Nanobody substitutions against a tetratricopeptide repeat protein

The target is a tetratricopeptide repeat protein from Burkholderiaceae, or possibly one domain of it.

Target sequence: MESDRTYLDAYLNLGCLLSECGRYDDAIEVWCNALLENPDHHLLHFNLGVALEDSGRLEQALIAYRRSIELKHGFADAHFNAARIREELGQQTQAIRHYNAYRTLNRDG

The binder is a 121-residue nanobody, numbered sequentially along its chain rather than by an antibody scheme.

Starting sequence: QVQLQESGGGLVQAGGSLRLSCAASGTTLSRFPVGWYRQAPGKEREFVAAITVSGSTNYADSVKGRFTISRDNAKNTVYLQMNSLKPEDTAVYYCAVPVLPGSDADELLYWGQGTQVTVSS

The predicted pose of the binder on its target:
Amino acid sequence: MESDRTYLDAYLNLGCLLSECGRYDDAIEVWCNALLENPDHHLLHFNLGVALEDSGRLEQALIAYRRSIELKHGFADAHFNAARIREELGQQTQAIRHYNAYRTLNRDG
Amino acid sequence: QVQLQESGGGLVQAGGSLRLSCAASGTTLSRFPVGWYRQAPGKEREFVAAITVSGSTNYADSVKGRFTISRDNAKNTVYLQMNSLKPEDTAVYYCAVPVLPGSDADELLYWGQGTQVTVSS
């Protein structure tokens, strides 16, 4: 269900504006509400992951990026962001796997 | 452990009414927005209704004016009142809650097990 493209676009735009202003908790709330209306939309999970990461909630961000990848297996940006978090957490092997997936997906796409 | 259990489904004649309940344990529903969804055989799960922490509601166009979502914080329960039911409403109905932030949960969105609603003509 598209749930009207206008409503989803409005949620995405509002969440992005809030994140750009450093209002991460507000952006997360907006995207959680949008996620309830669109639970299988990979970009909503990705944007939620970005806001969680920017607010310092790295473990929750990884969960959101994983869900985004599960919903769209070839979503390279989610791999890149997950890799950066894994690297920041000192998890080099997992970071390298994500970076390799990112590079492969960008070459094919 | 966050657990959601839906109840209140069943067989009903077209034009009839049912009230579904979503009861939670391991979390306090009043702290989170809650959504209702449905999945008919052979179809993808679709959004039905949601209620925010502040009490604002949103509905899929196909159910507006017929379905009402509400919450009873004292009972830690969210309801879906379904009136003027149609055969097209036949589905398994699920509730879900995003347990954020500060949660140690290993999921962002928790789902119930579902309750069957069958509307006969």

The target site spans helical residues from I28 to R67, along with loop residues such as P39, D40 and R57. All structures and binding changes here are computed, and none is confirmed by measurement. Each variant is built on the baseline, the best design so far, and compared with it. The first baseline is the starting nanobody, whose placement on the target is uncertain.

Q: Are T52->I in CDR2 and V99->P and L108->Q in CDR3 tolerated without loss of predicted affinity?

A: No, predicted affinity falls. Neither design has a dependable pose, so contacts cannot explain the loss.

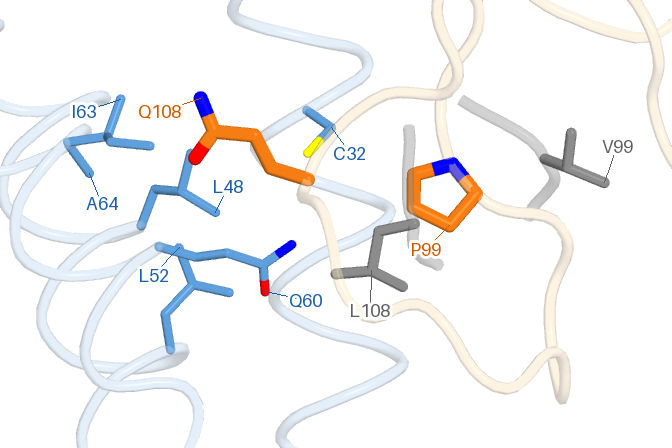
Binder L108->Q and V99->P near target C32, L48, L52 and I63, with old side chains gray, new ones orange and target residues blue. In every panel, a dashed line is a polar contact in that particular model; the text counts only contacts that most of the models share.

Q: Is predicted binding better after A50->Y and N58->H, both in CDR2, or not?

A: Not better, but worse. Both side chains become aromatic, and the binder's placement stays unresolved.

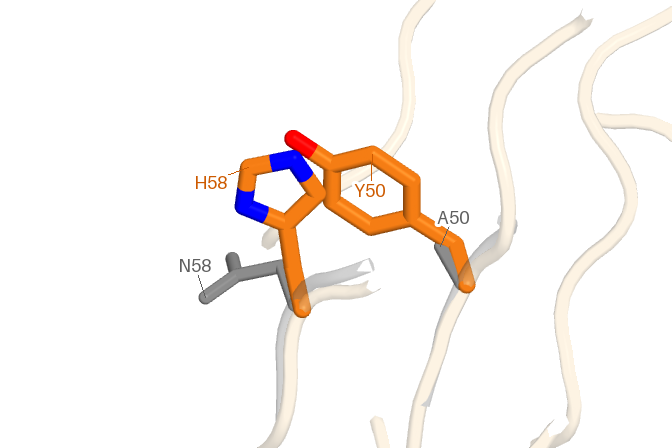
Binder A50->Y and N58->H, with no target residue near enough to draw.

Q: With V34->H in CDR1 and V99->L and P101->T in CDR3, is modelled binding better, worse or the same?

A: Worse. Removing proline may loosen CDR3, but without a reliable pose the cause is unknown.

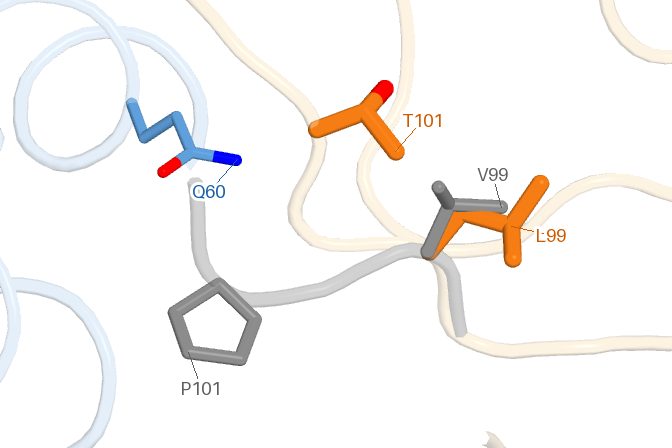
Binder P101->T and V99->L, with target Q60.

Q: After L100->I, S103->R and L109->F in CDR3, is the binder expected to attach better?

A: No, it is expected to attach less well. The added charge and aromatic ring bring no settled interface.

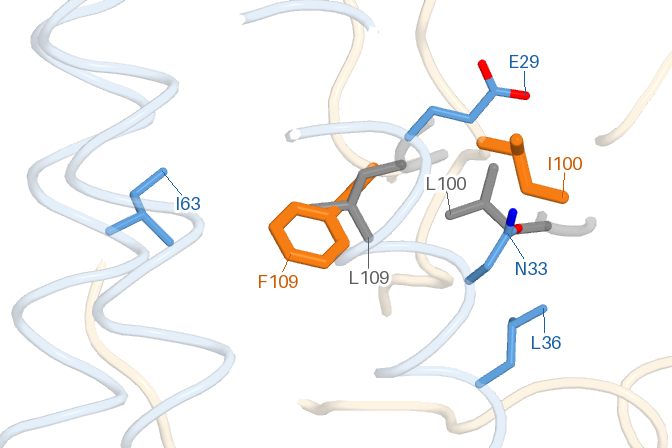
Binder L100->I and L109->F, with target E29, N33, L36 and I63.

Q: Do S103->H, D106->A and L108->W in CDR3 raise predicted binding?

A: No, predicted binding drops. The loop trades a negative charge for more bulk and still finds no definite position on the target.

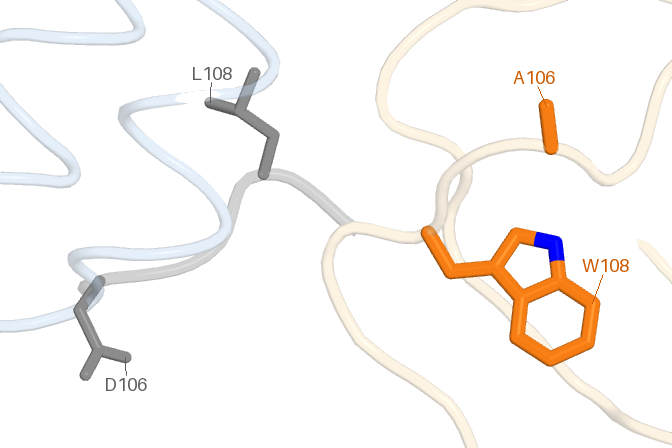
Binder L108->W and D106->A, with no target residue in drawing range.

Q: In which direction do L100->F and L108->F in CDR3 shift computed affinity?

A: Downward. Two leucines become larger hydrophobic rings, yet no trustworthy contacts emerge.

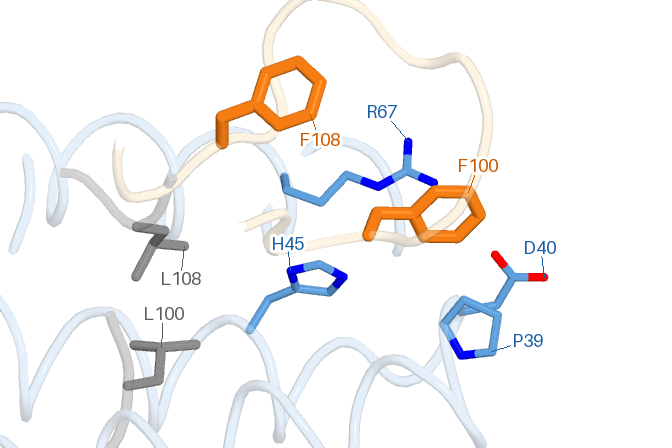
Binder L100->F and L108->F, with target P39, D40, H45 and R67.

Q: Does predicted affinity survive N58->Y in CDR2 with E107->L and L108->R in CDR3?

A: No, some is lost. CDR3 becomes more positive, but the pose is too uncertain to blame charge.

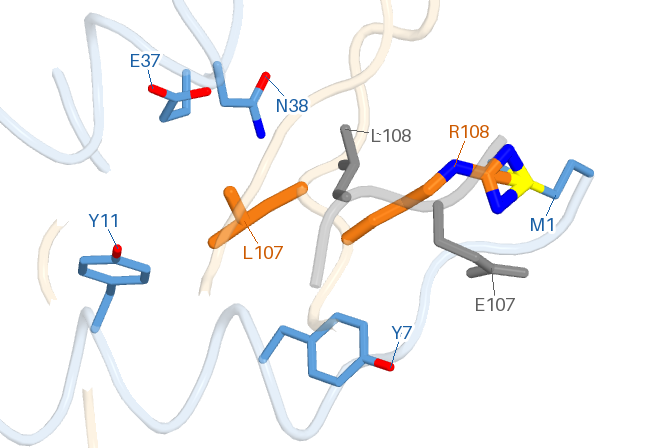
Binder L108->R and E107->L, with target M1, Y7, Y11, E37 and N38.

Q: Is modelled binding better after G35->L in CDR1 with P98->F and D106->A in CDR3, or not?

A: It is worse. All three substitutions add hydrophobic character, and with no clear docking their effects cannot be separated.

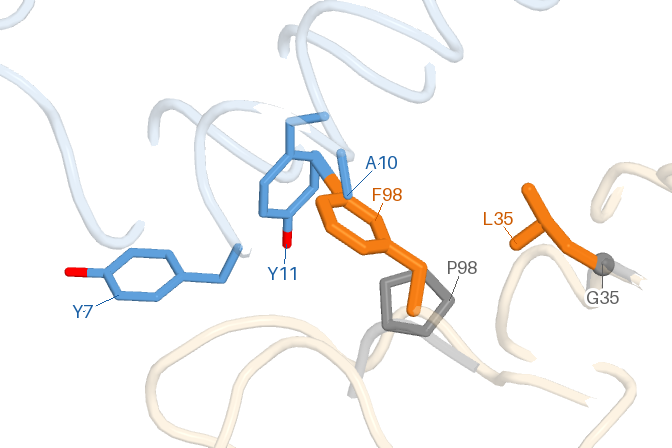
Binder P98->F and G35->L, with target Y7, A10 and Y11.

Q: Is L108->F alone, in CDR3, predicted to bind better than the baseline, worse or the same?

A: Worse. On the starting sequence, a ring here does not establish a pose, so no contact accounts for the result.

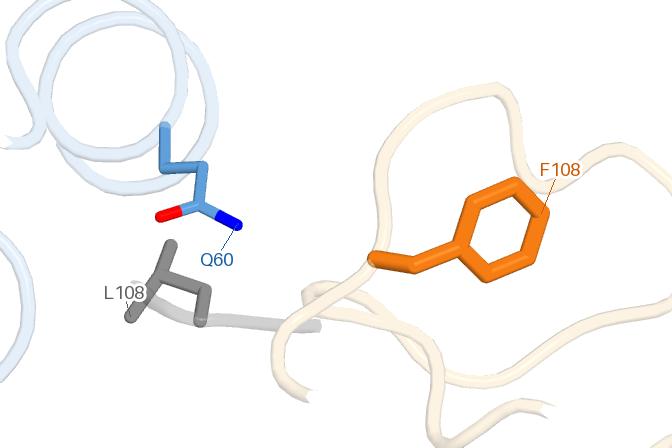
Binder L108->F, with target Q60.

Q: After G35->I in CDR1 and L108->W in CDR3, should we expect tighter attachment?

A: No, weaker attachment is expected. Both positions gain bulk, and the placement remains doubtful.

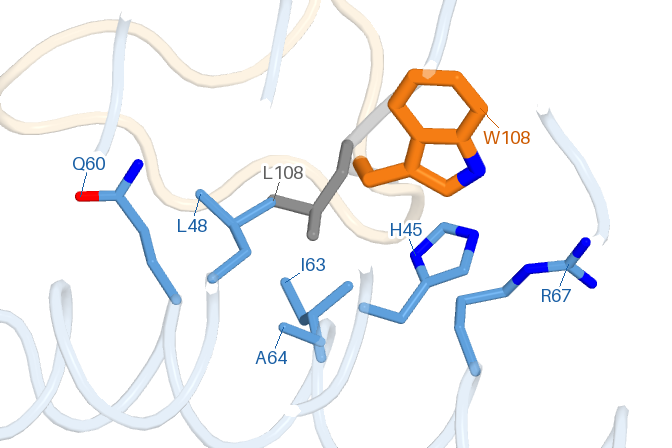
Binder L108->W, with target H45, L48, Q60, I63, A64 and R67.

Q: Do V34->L in CDR1 and L109->R in CDR3 improve computed binding?

A: No, it goes down, again without a reliable interface to show why. The starting nanobody remains the baseline.

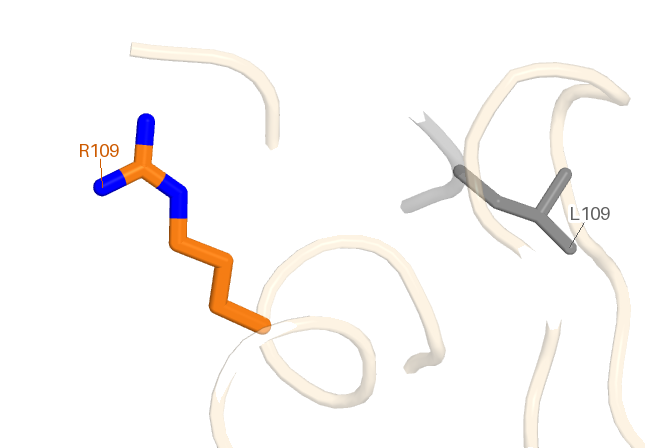
Binder L109->R, with no target residue close enough to show.

Q: Which way does P98->F alone, in CDR3, move predicted affinity?

A: Upward, and this variant becomes the baseline. The binder now has a defined pose, with F98 resting against target L35 and L36. A phenyl ring offers these leucines a broad nonpolar surface, and removing proline may also free the CDR3 backbone. The same substitution fared worse alongside G35->L and D106->A, so one or both of those probably cancels its benefit.

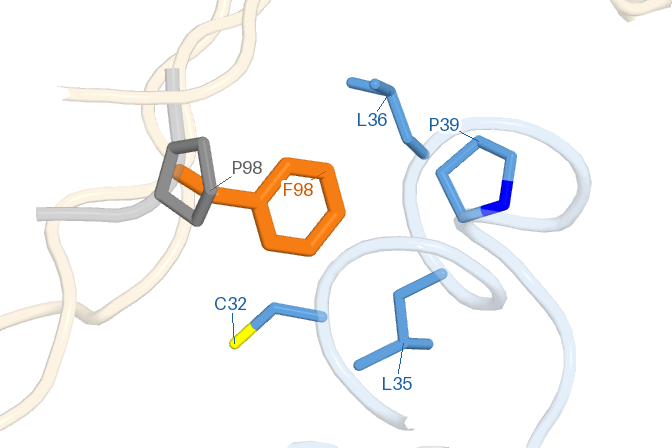
Binder P98->F, with target C32, L35, L36 and P39.

Q: Are L108->F and L109->I in CDR3 tolerated without loss of predicted affinity?

A: Yes, and predicted affinity even improves greatly, so both join the baseline. Binder L108 contacted target I63 and A64, whereas F108 keeps those and also reaches L48, L52 and Q60. Binder L109 only grazed target P39, while I109 sits against it. Binder P101 also gains contact with target C32.

The ring plausibly fills a mostly hydrophobic patch better than leucine does, though the pair must share the credit. Since L108->F alone hurt the starting design, any benefit seems to depend on context, perhaps on F98 holding the binder in place.

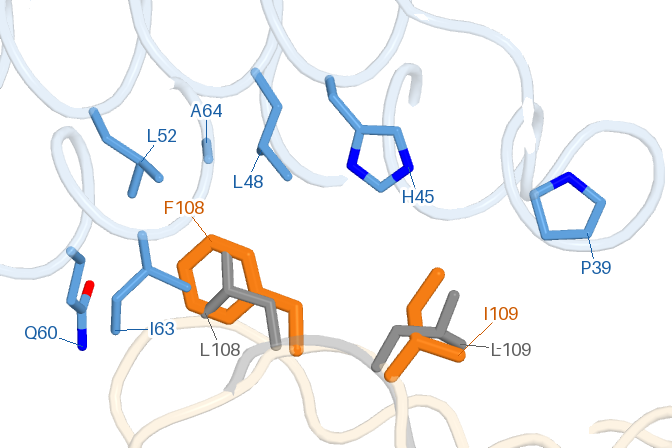
Binder L108->F and L109->I, with target P39, L48, L52, Q60, I63 and A64.

Q: Is predicted binding better after E107->W and I109->R in CDR3, or not?

A: It is far worse, and the baseline stands. Binder E107 formed a salt bridge with target R66, and I109 lay against target P39, but the variant has no dependable pose at all. Tryptophan cannot supply the negative charge, and arginine seems a poor partner for a nonpolar proline. Either or both could cause the loss.

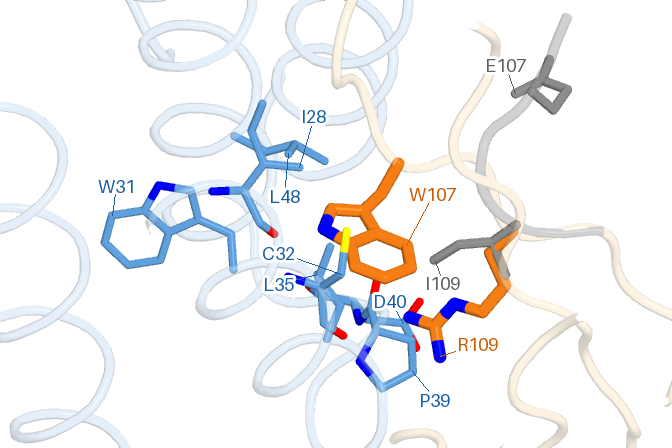
Binder E107->W and I109->R, with target L35, P39, D40 and L48.

Q: With F32->Y in CDR1, T52->R in CDR2 and L100->G in CDR3, is modelled binding better, worse or the same?

A: Better, and all three are carried forward. Binder T52 had no lasting contact, whereas the longer R52 hydrogen-bonds to target N33 and leans on L36. Binder position 32 has no stable contact with either ring, and G100 gives up the leucine's contact with target C32. The arginine is the visible gain, but glycine could help by reshaping the loop, and no substitution can be singled out.

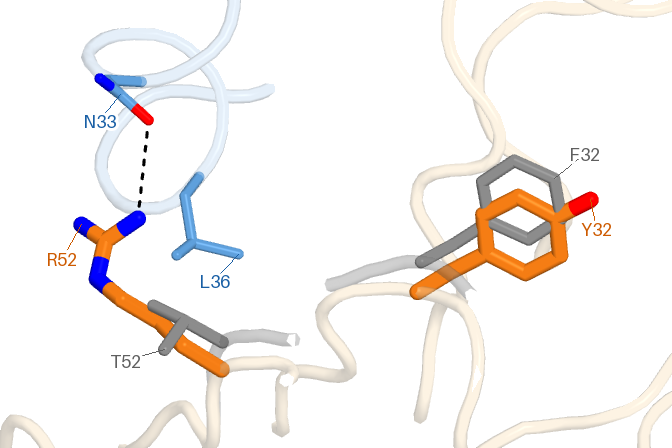
Binder T52->R and F32->Y, with target N33 and L36.

Q: After R52->N in CDR2, is the binder expected to attach better?

A: No, about as before, so the baseline keeps R52. The shorter asparagine loses the hydrogen bond to target N33 and only brushes L36. Those contacts therefore seem dispensable, which cautions against crediting arginine with the previous gain.

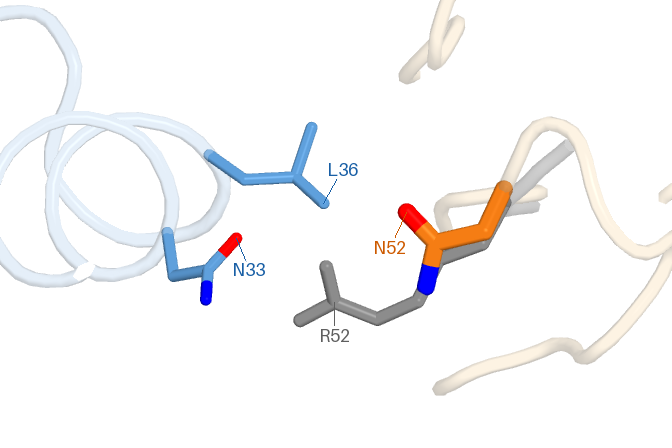
Binder R52->N, with target N33 and L36.

Q: Does G102->Q in CDR3 raise predicted binding?

A: No, it stays about the same, and G102 is retained. Glycine and glutamine both just skim target R57 and Q60, so the added side chain apparently finds little to hold. Binder I109 rests on target P39 in this variant, with no evident benefit.

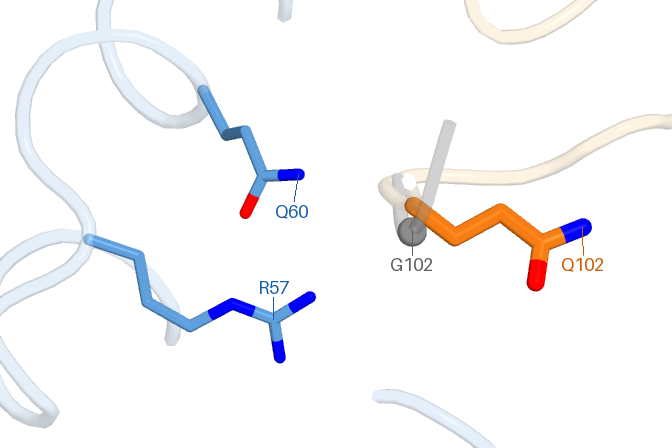
Binder G102->Q, with target R57 and Q60.

The best design overall carries F32->Y, T52->R, P98->F, L100->G, L108->F and L109->I. It is predicted to bind far better than the start, and its modelled interface is confident.

Final sequence: QVQLQESGGGLVQAGGSLRLSCAASGTTLSRYPVGWYRQAPGKEREFVAAIRVSGSTNYADSVKGRFTISRDNAKNTVYLQMNSLKPEDTAVYYCAVFVGPGSDADEFIYWGQGTQVTVSS

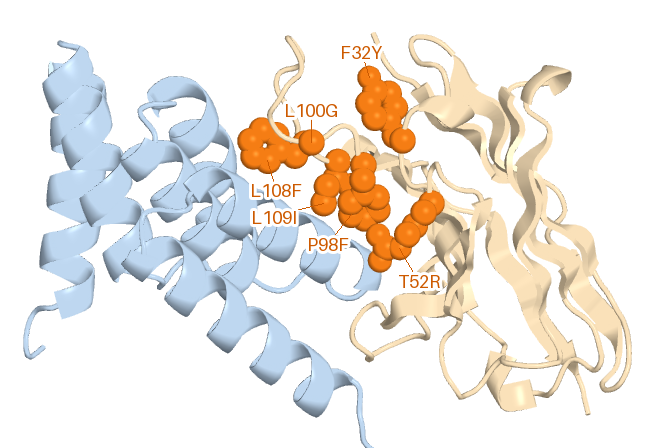
The whole final complex, target pale blue and binder pale orange, with side chains that differ from the start as orange spheres.

For this target, the predictions favor hydrophobic side chains in CDR3 that cover two patches. Binder F98 covers target L35, L36 and P39, and is the only substitution shown to help by itself. Binder F108 covers target L48, L52, Q60, I63 and A64, and is favored with F98 and I109 present. Binder P101 adds nonpolar contact with target I28, C32 and L52, while its backbone hydrogen-bonds to R57 and Q60.

The models also favor keeping an acidic side chain at binder 107 to pair with target R66, which the backbone of binder D106 engages too. In the framework, binder Y37 hydrogen-bonds to the backbone of target L36, and both it and W111 rest on target P39. Binder R45 forms a salt bridge with target D40, despite lying near the like-charged R67. Target E37 meets binder F47 and hydrogen-bonds to N58. None of these roles is tested singly.

Binder positions 52 and 102 appear tolerant of the alternatives tried. The predictions argue against combining tryptophan at 107 with arginine at 109, and against adding bulk indiscriminately, since larger side chains seem to help only where they meet a matching surface.